# Antibody Fv Variants Against an SMI1/KNR4 Family Protein

Target, a bacterial SMI1/KNR4 family protein: MLGGFNPIKYGDLPIEKLYCDLVESFGELRNMVPFAYDDGGDSFLLSLKSDDSLGKVFIFLMDDKEIELVSDLFSEFIKELFS

Starting Fv (HC is the VH, LC is the VL, residues numbered sequentially along each chain): VH: QVQLPESGPRLVKPSETLSLTCSVSGESIRRRFVRYTWIRQHPGKGLEWIGNIRNDGKTKYSPSLKTRLTISIDTSKNQFYLRLNSATAADTAVYYCARSVPFIVLPPFPLPKSVVWGQGTTVTVSS VL: DIVMTQSPLSLPVTPGEPASISCRSSQSLVNIFGANMLDWYLQKPGQSPQLLIYLASIRASGVPDRFSGSGSGTYFTLKISRVEAEDVGVYYCMQALQSPKTFGQGTKVEIK

In silico complex, binder last:
């Protein structure tokens, strides 16, 4: 498990409740996994949803509270990051 | 390897505009996901974040400097810039530019965080 | 703005001894996904700052394992298990949670 990330560990801890509350408030975050960060404080997400977004990479823009499509495939994201 | 030499006038008169250039070598400033940042260090004091710019031109500015501050990109010259209007003695500092890319924390494909800094340039605001 | 407070501000050490630096933030540095957005930097004399630790506890590339970071929320610690002469300089914590990014005042580590 990555340091500071505990989305799959469940219990009565306030962090787990905060995550669940945010998922309810931002339904788009359900079944999306943070895997990378940028210096602007935004988070890159991989979709595990059972819909057209499966396997796509998104960015959660903290300032705007928005999710944007970044890449249609994780491999494309990686290729662009190293290009 | 990415390098970020800073350049610009070392002496700026009060009320004039402080203008600095960061030249980016070793990568295209159009490269996706890159952020370019200005940071300064006052004599005998710590570090102060000024602001940054994404490859697409979007900026974030320190609230204390926002009204005087412009950060911009010139993709044809592979450079980004700091403009700080109405300079005062309080703006005397060593100015650094920095570059960062996203870092990956997913165990199968980790990418460590990396921040590249320029070597810094001293700007004095004085009559 | 998130205020970052370091302690101590001056830390004379003898080579081979451990050193510990603390950093406290005015609010939690835990982001919405549970990560502690706290970096440590070292500025060696005459050099630009260099990243040592990110996400509170992960060493940057090339950083010796004598450096370790720990803590969560509002209180963080950088430890050097055995100080070496090359470790002198000013250490800064920085919150990477939100703009404006803010630094602690710095801790000057020097050989006594």
């Amino acid at each position: 498990m990555l340091g500071g990330f505990n989305p799959i560990k469940y219990g009565d801890l306030p962090i787990e409740k905060l995550y669940c509350d945010l998922v309810e408030s931002f339904g788009e975050l359900r079944n999306m996994v943070p895997f990378a960060y940028d210096d602007g404080g935004d988070s890159f997400l991989l979709s595990l949803k059972s819909d057209d977004s499966l396997g796509k990479v998104f960015i959660f823009l903290m300032d705007d509270k928005e999710i944007e499509l970044v890449s249609d495939l994780f491999s494309e994201f990686i290729k662009e990051l190293f290009s | 390897q990415v390098q970020l030499p800073e350049s610009g006038p070392r002496l700026v008169k009060p009320s004039e505009t402080l203008s600095l250039t960061c030249s980016v070598s070793g990568e295209s400033i159009r490269r996706r996901f890159v952020r370019y940042t200005w940071i300064r260090q006052h004599p005998g004091k710590g570090l102060e974040w000024i602001g940054n710019i994404r490859n697409d031109g979007k900026t974030k500015y320190s609230p204390s400097l926002k009204t005087r501050l412009t950060i911009s990109i010139d993709t044809s010259k592979n450079q980004f810039y700091l403009r700080l209007n109405s300079a005062t003695a309080a703006d005397t500092a060593v100015y650094y530019c920095a570059r960062s890319v996203p870092f990956i924390v997913l165990p199968p494909f980790p990418l460590p965080k990396s921040v590249v800094w320029g070597q810094g340039t001293t700007v004095t605001v004085s009559s | 703005d998130i205020v970052m407070t370091q302690s101590p501000l001056s830390l004379p050490v003898t080579p081979g001894e451990p050193a510990s630096i603390s950093c406290r933030s005015s609010q939690s540095l835990v982001n919405i996904f549970g990560a502690n957005m706290l970096d440590w930097y070292l500025q060696k004399p005459g050099q630009s700052p260099q990243l040592l630790i990110y996400l509170a506890s992960i060493r940057a590339s090339g950083v010796p394992d004598r450096f370790s970071g720990s803590g969560s929320g509002t209180y963080f610690t950088l430890k050097i298990s055995r100080v070496e002469a090359e470790d002198v300089g000013v250490y800064y914590c920085m919150q990477a949670l939100q703009s404006p990014k803010t630094f602690g005042q710095g801790t000057k580590v020097e050989i006594k």

Every structure and every binding outcome below is computed, not measured.

## 1. HC Pro110Gln

Predicted affinity for the HC Pro110Gln variant stays about the same, so the starting design remains the template. Pro110 sits in CDR-H3 and has no steady contact with the target, and neither does Gln110. Elsewhere, HC Val105 no longer rests against target Phe35, with no visible cost. The likely reason for the flat result is that this side chain does not reach the target, so its polarity matters little here.

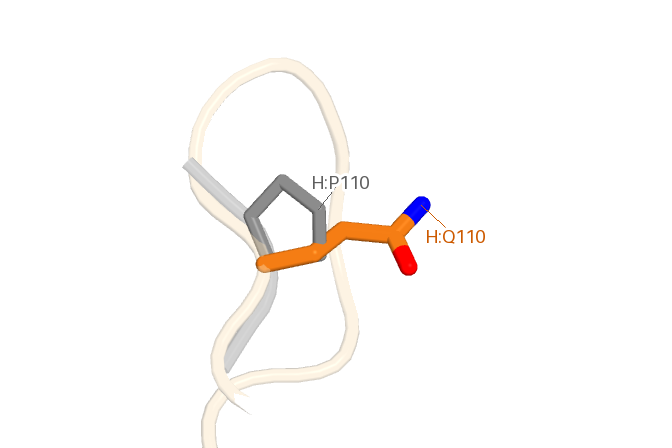
HC Pro110Gln, with the old side chain in gray and the new one in orange; the target is colored blue in these close-ups, but none of its residues is close enough to be drawn here. Here and below, any dashes link polar atoms that lie close in one sampled model; the description keeps to bonds found in a majority of the models.

## 2. HC Val105Pro, HC Leu106Phe and LC Met37Phe

The HC Val105Pro, HC Leu106Phe and LC Met37Phe variant is set against the template, and its computed binding to the target is found to be superior. It becomes the new template.

In CDR-H3, Val105 pairs backbone to backbone with target Phe35 and covers Phe35 and Tyr37; Pro105 keeps only the contact with Tyr37. Leu106 lies on Phe35, whereas Phe106 makes just a slight contact with target Tyr10. In CDR-L1, Met37 touches nothing steadily, while Phe37 lies against target Tyr37 and Gly41.

The whole pose also shifts. LC Asn31 gains a hydrogen bond to target Ser43, LC Phe33 reaches Leu29 and LC Ala35 reaches Tyr37. In exchange, HC Arg35 leaves Gly40, HC Leu111 leaves Leu81 and LC Ile32 leaves Leu22. The new aromatic contact in the light chain may help, but three substitutions arrive together and none can be credited alone.

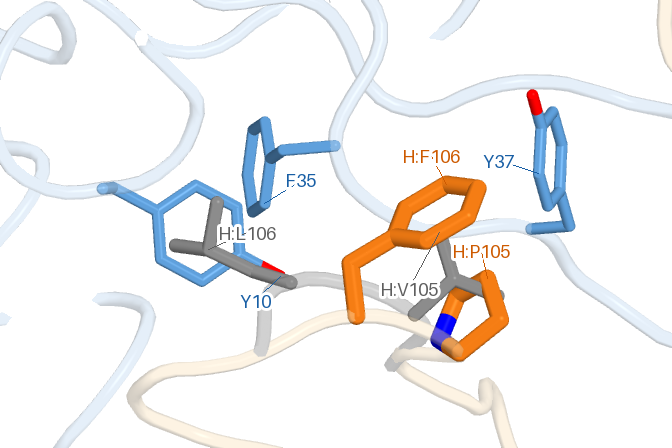
HC Val105Pro and HC Leu106Phe, shown with target residues Tyr10, Phe35 and Tyr37.

## 3. HC Pro102Ile

Note: HC Pro102Ile is expected to leave the complex with the target about unchanged, and the template stays as it is. Pro102, in CDR-H3, sits against target Phe44 and Leu81. Ile102 keeps both neighbors and adds Ala36 and Phe77, while HC Phe33 also gains contact with Leu81. Both side chains are nonpolar and suit this greasy patch. The contacts do not explain why the broader coverage brings no predicted gain.

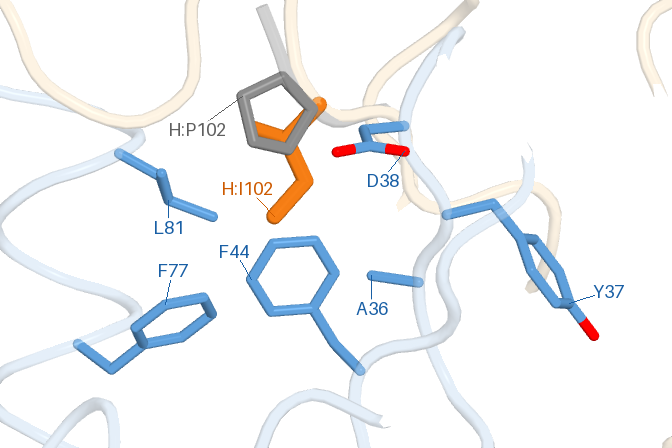
HC Pro102Ile, shown with target residues Ala36, Tyr37, Asp38, Phe44, Phe77 and Leu81.

## 4. HC Pro110Gln and LC Val30Gln

Versus the template, the HC Pro110Gln and LC Val30Gln variant is predicted to bind better, and both substitutions are carried forward. In CDR-H3, residue 110 makes only a slight contact with target Phe82, as proline and as glutamine alike. In CDR-L1, residue 30 has no steady contact before or after.

The contacts therefore do not explain the gain. HC Pro110Gln was neutral by itself in the starting design, but the template has changed since, so the credit cannot simply pass to LC Val30Gln.

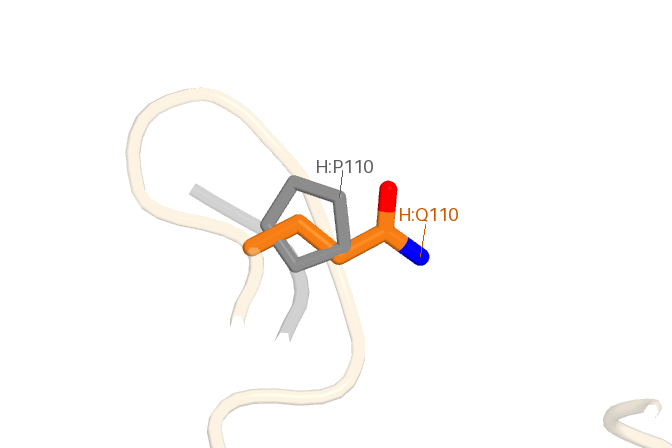
HC Pro110Gln in the current template, with no target residue close enough to be drawn.

## 5. HC Gln110Thr and HC Leu111Pro

Following HC Gln110Thr and HC Leu111Pro, this binder is predicted to bind the target far less tightly, and the template is kept. Both positions lie in CDR-H3, and their own contacts hardly change: residue 110 still grazes target Phe82, and residue 111 still rests on it.

The losses are nearby. HC Ile104 comes away from Leu81, and HC Phe109 from Phe74 and Ile78. HC Lys58 gains a salt bridge with target Glu68, and HC Pro102 gains contact with Asp38, yet neither compensates. Lost nonpolar contact is a plausible cause, though the pair does not show which substitution is responsible.

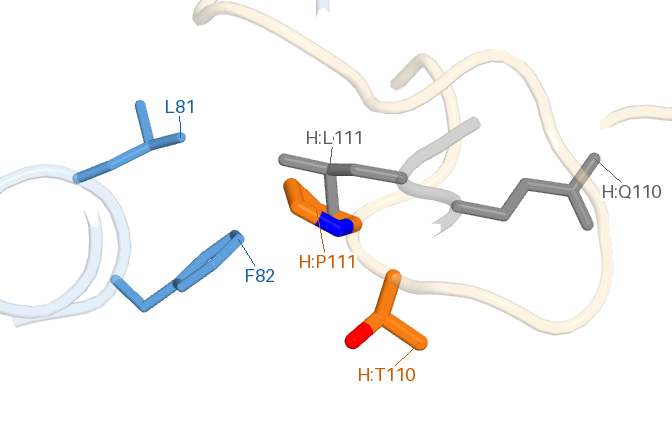
HC Leu111Pro and HC Gln110Thr, shown with target residues Leu81 and Phe82.

## 6. HC Leu111Lys

Predicted affinity for the HC Leu111Lys variant stays about the same, and the template is unchanged. Leu111, in CDR-H3, covers target Phe82; Lys111 covers Phe82 and Leu81. In the light chain, Ile32 loses its contact with Leu29. Lysine carries a charge, but it also has a long hydrocarbon stretch, which probably lets it stand in for leucine against these nonpolar residues.

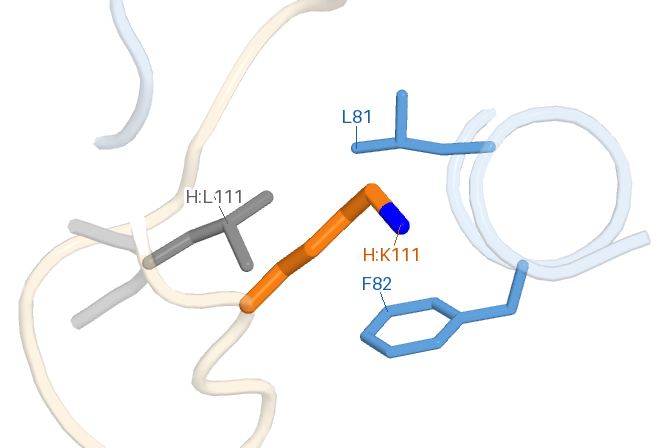
HC Leu111Lys, shown with target residues Leu81 and Phe82.

## 7. HC Lys60Arg

The HC Lys60Arg variant is set against the template, and its computed binding is found to be nearly indistinguishable, so the lysine stays. Lys60, in CDR-H2, rests against target Asp63 and forms a salt bridge with it. Arg60 does the same and extends its salt bridges to Asp42 and Asp64. Either positive charge suits this acidic patch. The added salt bridges bring no clear predicted advantage, perhaps because lysine already meets the need for charge.

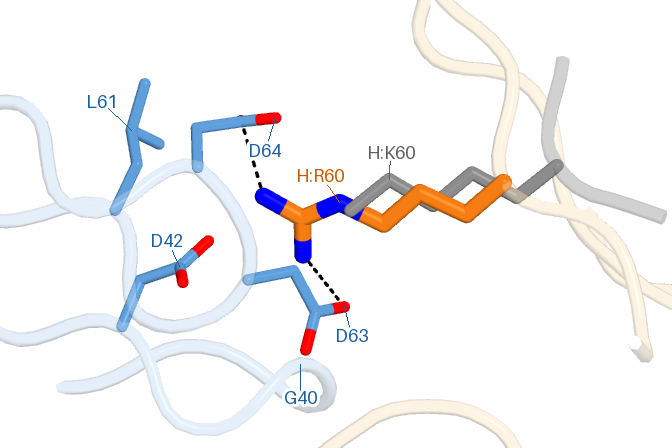
HC Lys60Arg, shown with target residues Gly40, Asp42, Leu61, Asp63 and Asp64.

## 8. HC Ile104Phe and HC Pro107Phe

Note: HC Ile104Phe together with HC Pro107Phe is expected to weaken the complex with the target, so neither is carried forward. In CDR-H3, Ile104 touches Leu81 alone, while Phe104 spreads over target Phe35, Ala36, Phe77, Ile78 and Leu81. Residue 107 has no steady contact in either form.

Around them, HC Arg32 reaches Val70, HC Arg54 forms a salt bridge with Glu68 and HC Phe106 reaches Phe35. Against that, HC Arg31 loses its hydrogen bond to the backbone of Ser83, and HC Phe109 leaves Phe74 and Ile78. One inference is that the larger side chains displace contacts worth more than those they add, but the two cannot be separated.

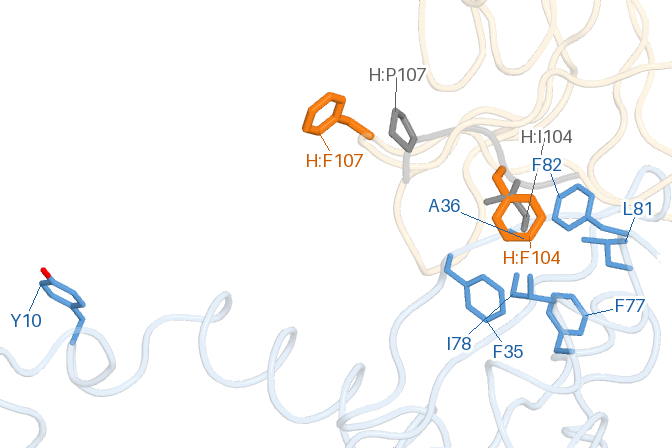
HC Ile104Phe and HC Pro107Phe, shown with target residues Tyr10, Phe35, Ala36, Phe77, Ile78, Leu81 and Phe82.

## 9. HC Arg54Leu

Versus the template, HC Arg54Leu is predicted to bind better, and it becomes part of the new template. Arg54, in CDR-H2, has only a slight contact with target Leu61, and Leu54 has no steady contact at all. Nearby, HC Arg35 gains contact with target Asp39, while HC Ser100 loses its hydrogen bond to the same residue. This is a single substitution, so the predicted gain belongs to it, but the contacts do not show where the gain comes from.

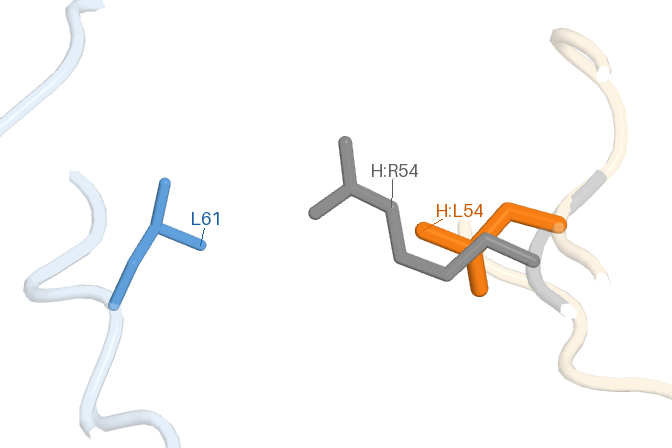
HC Arg54Leu, shown with target residue Leu61.

## 10. HC Phe109Tyr

Following HC Phe109Tyr, this binder is predicted to bind the target about as tightly as the template, which is retained. Residue 109, in CDR-H3, lies against target Phe74 and Ile78 as phenylalanine and as tyrosine. Both are aromatic and similar in size, which probably accounts for the match; the added hydroxyl group forms no recorded bond and brings no clear benefit or penalty.

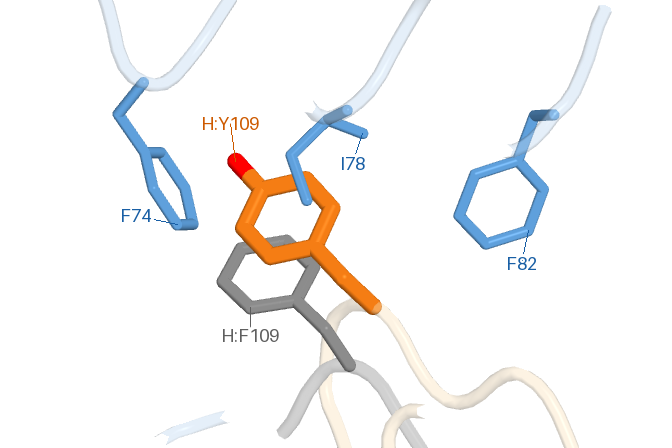
HC Phe109Tyr, shown with target residues Phe74, Ile78 and Phe82.

## 11. HC Pro105Val

Predicted affinity for the HC Pro105Val variant goes down, and the proline stays. This substitution restores the starting residue in CDR-H3. Pro105 rests on target Tyr37; Val105 does too, and regains the backbone pairing with Phe35. HC Phe33 also gains contact with Glu80 and HC Phe106 with Phe35, while HC Arg32 no longer rests against Glu80, a small loss beside those gains. The contacts alone would not suggest a weaker variant, so the reason for the proline's predicted advantage stays open.

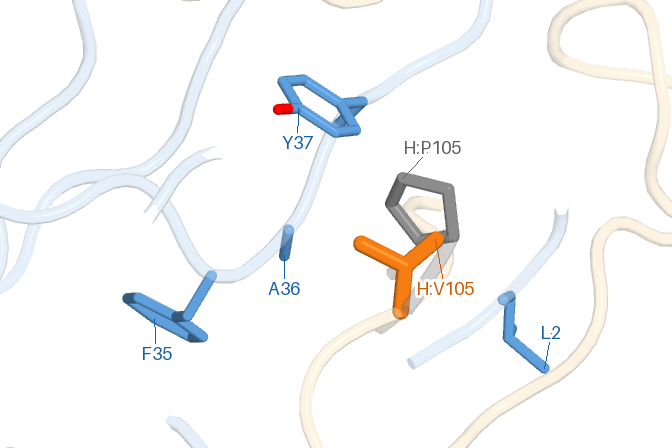
HC Pro105Val, shown with target residues Leu2, Phe35, Ala36 and Tyr37.

## 12. HC Lys113His, LC Phe33Leu and LC Leu97Trp

The HC Lys113His, LC Phe33Leu and LC Leu97Trp variant is set against the template, and its computed binding is found to be inferior. None of the three is kept.

In CDR-H3, Lys113 lies against target Asp39 and forms a salt bridge with it; His113 keeps the contact but not the salt bridge. In CDR-L1, Phe33 covers Leu29, Pro34, Ser43 and Leu45, whereas the smaller Leu33 covers only Pro34. In CDR-L3, residue 97 meets Met62 in either form.

HC Arg35 and HC Ser100 trade their looser contacts with target Asp39 for a salt bridge and a hydrogen bond, and LC Asp39 no longer sits near that like charge. The lost salt bridge and the reduced nonpolar cover are both plausible causes, and the set does not separate them.

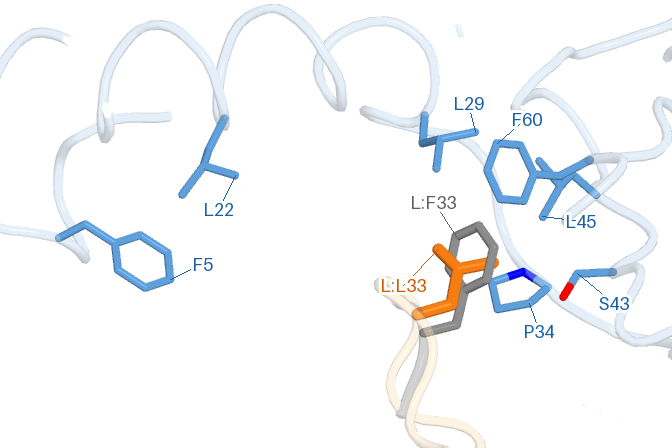
LC Phe33Leu, shown with target residues Phe5, Leu22, Leu29, Pro34, Ser43, Leu45 and Phe60.

## 13. LC Gln98Glu

Note: LC Gln98Glu is expected to leave the complex with the target about unchanged, and the template keeps its glutamine. Residue 98, in CDR-L3, only grazes target Met62 and Asp63 in both forms. HC Lys113 loses its looser contact with target Asp39. A negative charge near Asp63 offers no evident attraction, but so slight a contact probably limits any harm.

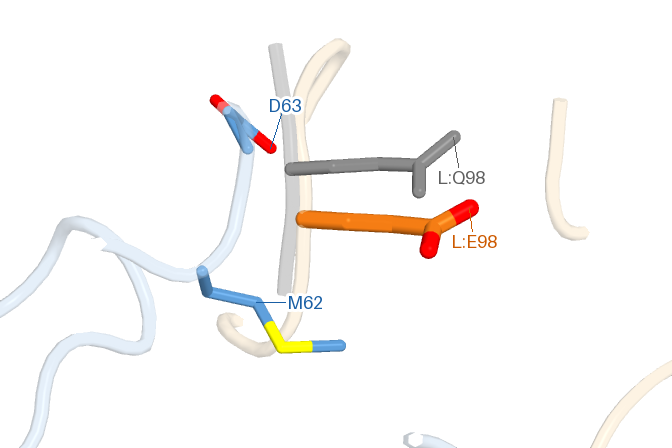
LC Gln98Glu, shown with target residues Met62 and Asp63.

## 14. HC Phe103Leu, LC Leu97Ile and LC Ser99Arg

Versus the template, the HC Phe103Leu, LC Leu97Ile and LC Ser99Arg variant is predicted to bind far worse, and all three are dropped.

In CDR-H3, Phe103 pairs backbone to backbone with target Tyr37 and covers Tyr37 and Asp38; Leu103 keeps the pairing but loses Asp38. In CDR-L3, Leu97 rests on Met62, while Ile97 makes only slight contacts with Gly40, Gly41 and Met62. Ser99 hydrogen-bonds to Asp63 through both backbone and side chain; Arg99 replaces this with salt bridges to Asp42 and Asp63.

HC Phe33 gains Glu80 and Leu81, and HC Ser100 gains a hydrogen bond to target Asp39. HC Arg35 loses its salt bridge with Asp42, HC Lys60 loses its own with Asp64, and HC Lys113 leaves Asp39. Arg99 may compete with the heavy chain's positive charges for the same acidic residues, but the smaller side chain at 103 could matter as well.

## 15. LC Phe37Met

Following LC Phe37Met, this binder is predicted to bind the target less tightly, so the phenylalanine stays. Phe37, in CDR-L1, lies against target Tyr37 and Gly41. Met37, the starting residue, makes only slight contacts with Tyr37, Asp38 and Gly41. HC Arg35 gains contact with Gly40, LC Phe33 with Tyr19, and LC Lys101 a hydrogen bond to the backbone of Gly40, without making up the difference. An aromatic ring probably suits target Tyr37 better than a flexible thioether does.

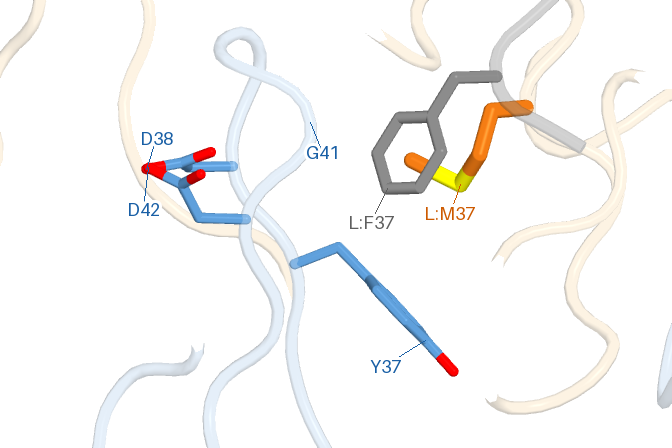
LC Phe37Met, shown with target residues Tyr37, Asp38, Gly41 and Asp42.

## 16. HC Arg31Asn, HC Phe103Gln and LC Gln30Arg

Predicted affinity for the HC Arg31Asn, HC Phe103Gln and LC Gln30Arg variant goes down sharply, and the template stands. In CDR-H1, Arg31 hydrogen-bonds to the backbone of target Leu81 and Ser83, while Asn31 only grazes Glu80, Leu81 and Ser83. In CDR-H3, Gln103 keeps the backbone pairing with Tyr37 and some cover on it, but loses Asp38. In CDR-L1, Gln30 barely meets target Lys9, and Arg30 meets nothing steadily.

HC Arg32 gains a hydrogen bond to Ser71, and HC Phe33 gains Glu80 and Leu81. HC Lys60 loses its salt bridge with Asp64, HC Lys113 leaves target Asp39, and LC Asp39 moves away from that like charge. The shorter Asn31 and the polar Gln103 are both plausible causes, not separable here.

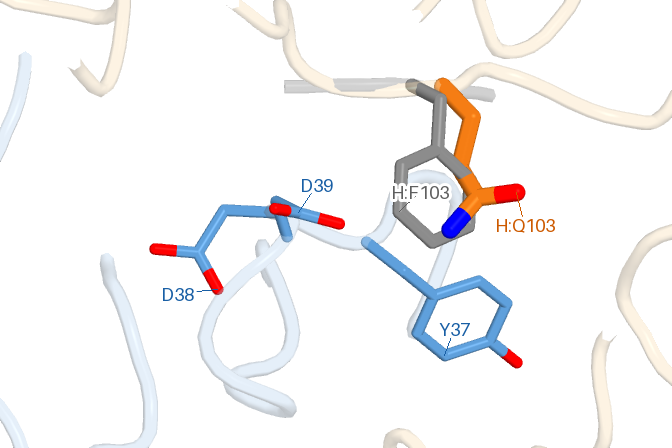
HC Phe103Gln, shown with target residues Tyr37, Asp38 and Asp39.

## 17. HC Arg31Ser, HC Ser100Arg and HC Ile104Leu

The HC Arg31Ser, HC Ser100Arg and HC Ile104Leu variant is set against the template, and its computed binding is found to be far inferior. Nothing is carried forward.

In CDR-H1, Ser31 rests on Glu80 and loses Arg31's hydrogen bonds to the backbone of Leu81 and Ser83. In CDR-H3, Ser100 sits against target Asp39; Arg100 adds a salt bridge with it, contact with Asp38 and a hydrogen bond to the backbone of Tyr37. Residue 104 moves from Leu81 as isoleucine to Ala36 as leucine.

The pose shifts too. HC Arg32 gains a hydrogen bond from its backbone to Glu80, and HC Phe33 gains Glu80 and Leu81, but HC Lys60 loses Asp64 and HC Phe103 leaves Tyr37 and Asp38. The new charge pairing at 100 evidently does not offset the rest, and no single substitution can be blamed.

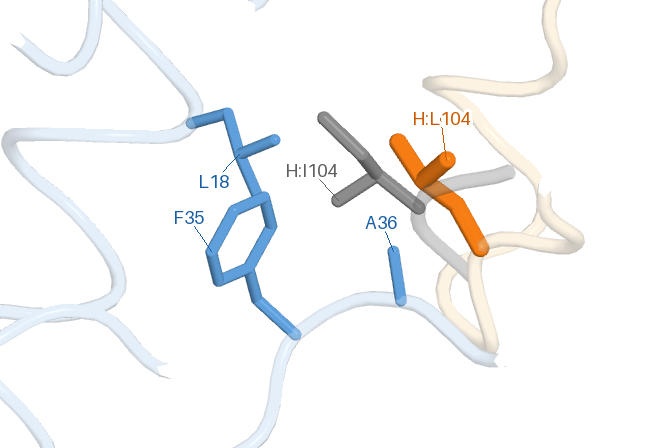
HC Ile104Leu, shown with target residues Leu18, Phe35 and Ala36.

## 18. HC Lys113Asp

Note: HC Lys113Asp is expected to weaken the complex with the target greatly, and the lysine is kept. Lys113, in CDR-H3, lies against target Asp39 and forms a salt bridge with it; Asp113 has no steady contact. HC Arg35 gains a salt bridge with target Asp39, HC Ser100 a hydrogen bond to it and HC Phe103 contact with it, but HC Arg31 loses its hydrogen bond to the backbone of Ser83. Reversing the charge beside an acidic residue is the likely reason, and here no other substitution clouds the reading.

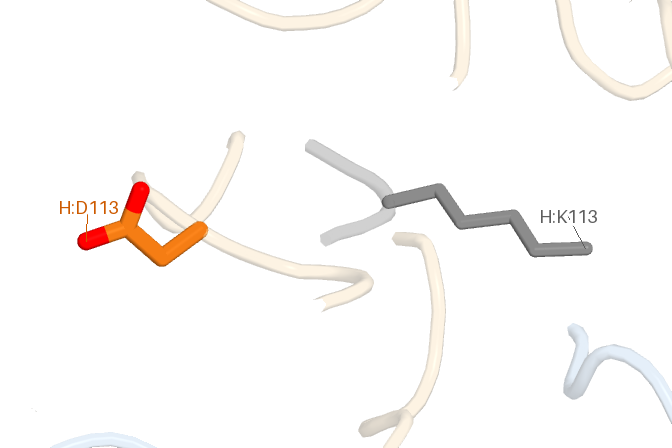
HC Lys113Asp, with no target residue close enough to be drawn.

## The best design

The best design overall is the template set by HC Arg54Leu. It also carries HC Val105Pro, HC Leu106Phe, HC Pro110Gln, LC Val30Gln and LC Met37Phe, and it is predicted to bind far better than the starting Fv.

Final Fv: VH: QVQLPESGPRLVKPSETLSLTCSVSGESIRRRFVRYTWIRQHPGKGLEWIGNILNDGKTKYSPSLKTRLTISIDTSKNQFYLRLNSATAADTAVYYCARSVPFIPFPPFQLPKSVVWGQGTTVTVSS VL: DIVMTQSPLSLPVTPGEPASISCRSSQSLQNIFGANFLDWYLQKPGQSPQLLIYLASIRASGVPDRFSGSGSGTYFTLKISRVEAEDVGVYYCMQALQSPKTFGQGTKVEIK

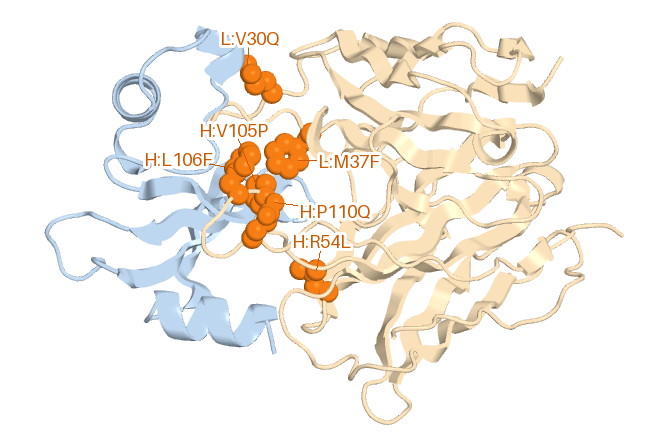
The whole final complex, with the target in pale blue, the binder in pale orange and the side chains that differ from the start as orange spheres.

## What this target wants from a binder

The predictions favor positive charge facing the target's acidic loops. HC Lys113 beside target Asp39 is the clearest case: aspartate there is predicted to be far worse. HC Lys60 near Asp63 and Asp64 can be lysine or arginine. HC Arg31, which reaches the backbone of Leu81 and Ser83, looks worth keeping, although its asparagine and serine replacements were tried only alongside other substitutions.

They also favor nonpolar side chains over the target's greasy surface. An aromatic residue at HC 109 suits Phe74 and Ile78, and phenylalanine at LC 37 suits Tyr37 better than methionine does. HC Phe103 and LC Phe33 look valuable too, on evidence from combined substitutions. HC 102 accepts proline or isoleucine, and HC 111 accepts leucine or lysine. At HC 105 proline is preferred to valine, and at HC 54 leucine to arginine, for reasons the contacts do not reveal.

What to avoid, on these predictions, is negative charge at HC 113 and, more tentatively, changes to HC Ile104 or a proline at HC 111. Extra contacts or salt bridges are no guarantee of a better design: several variants gain them and are still predicted to bind no better, or worse.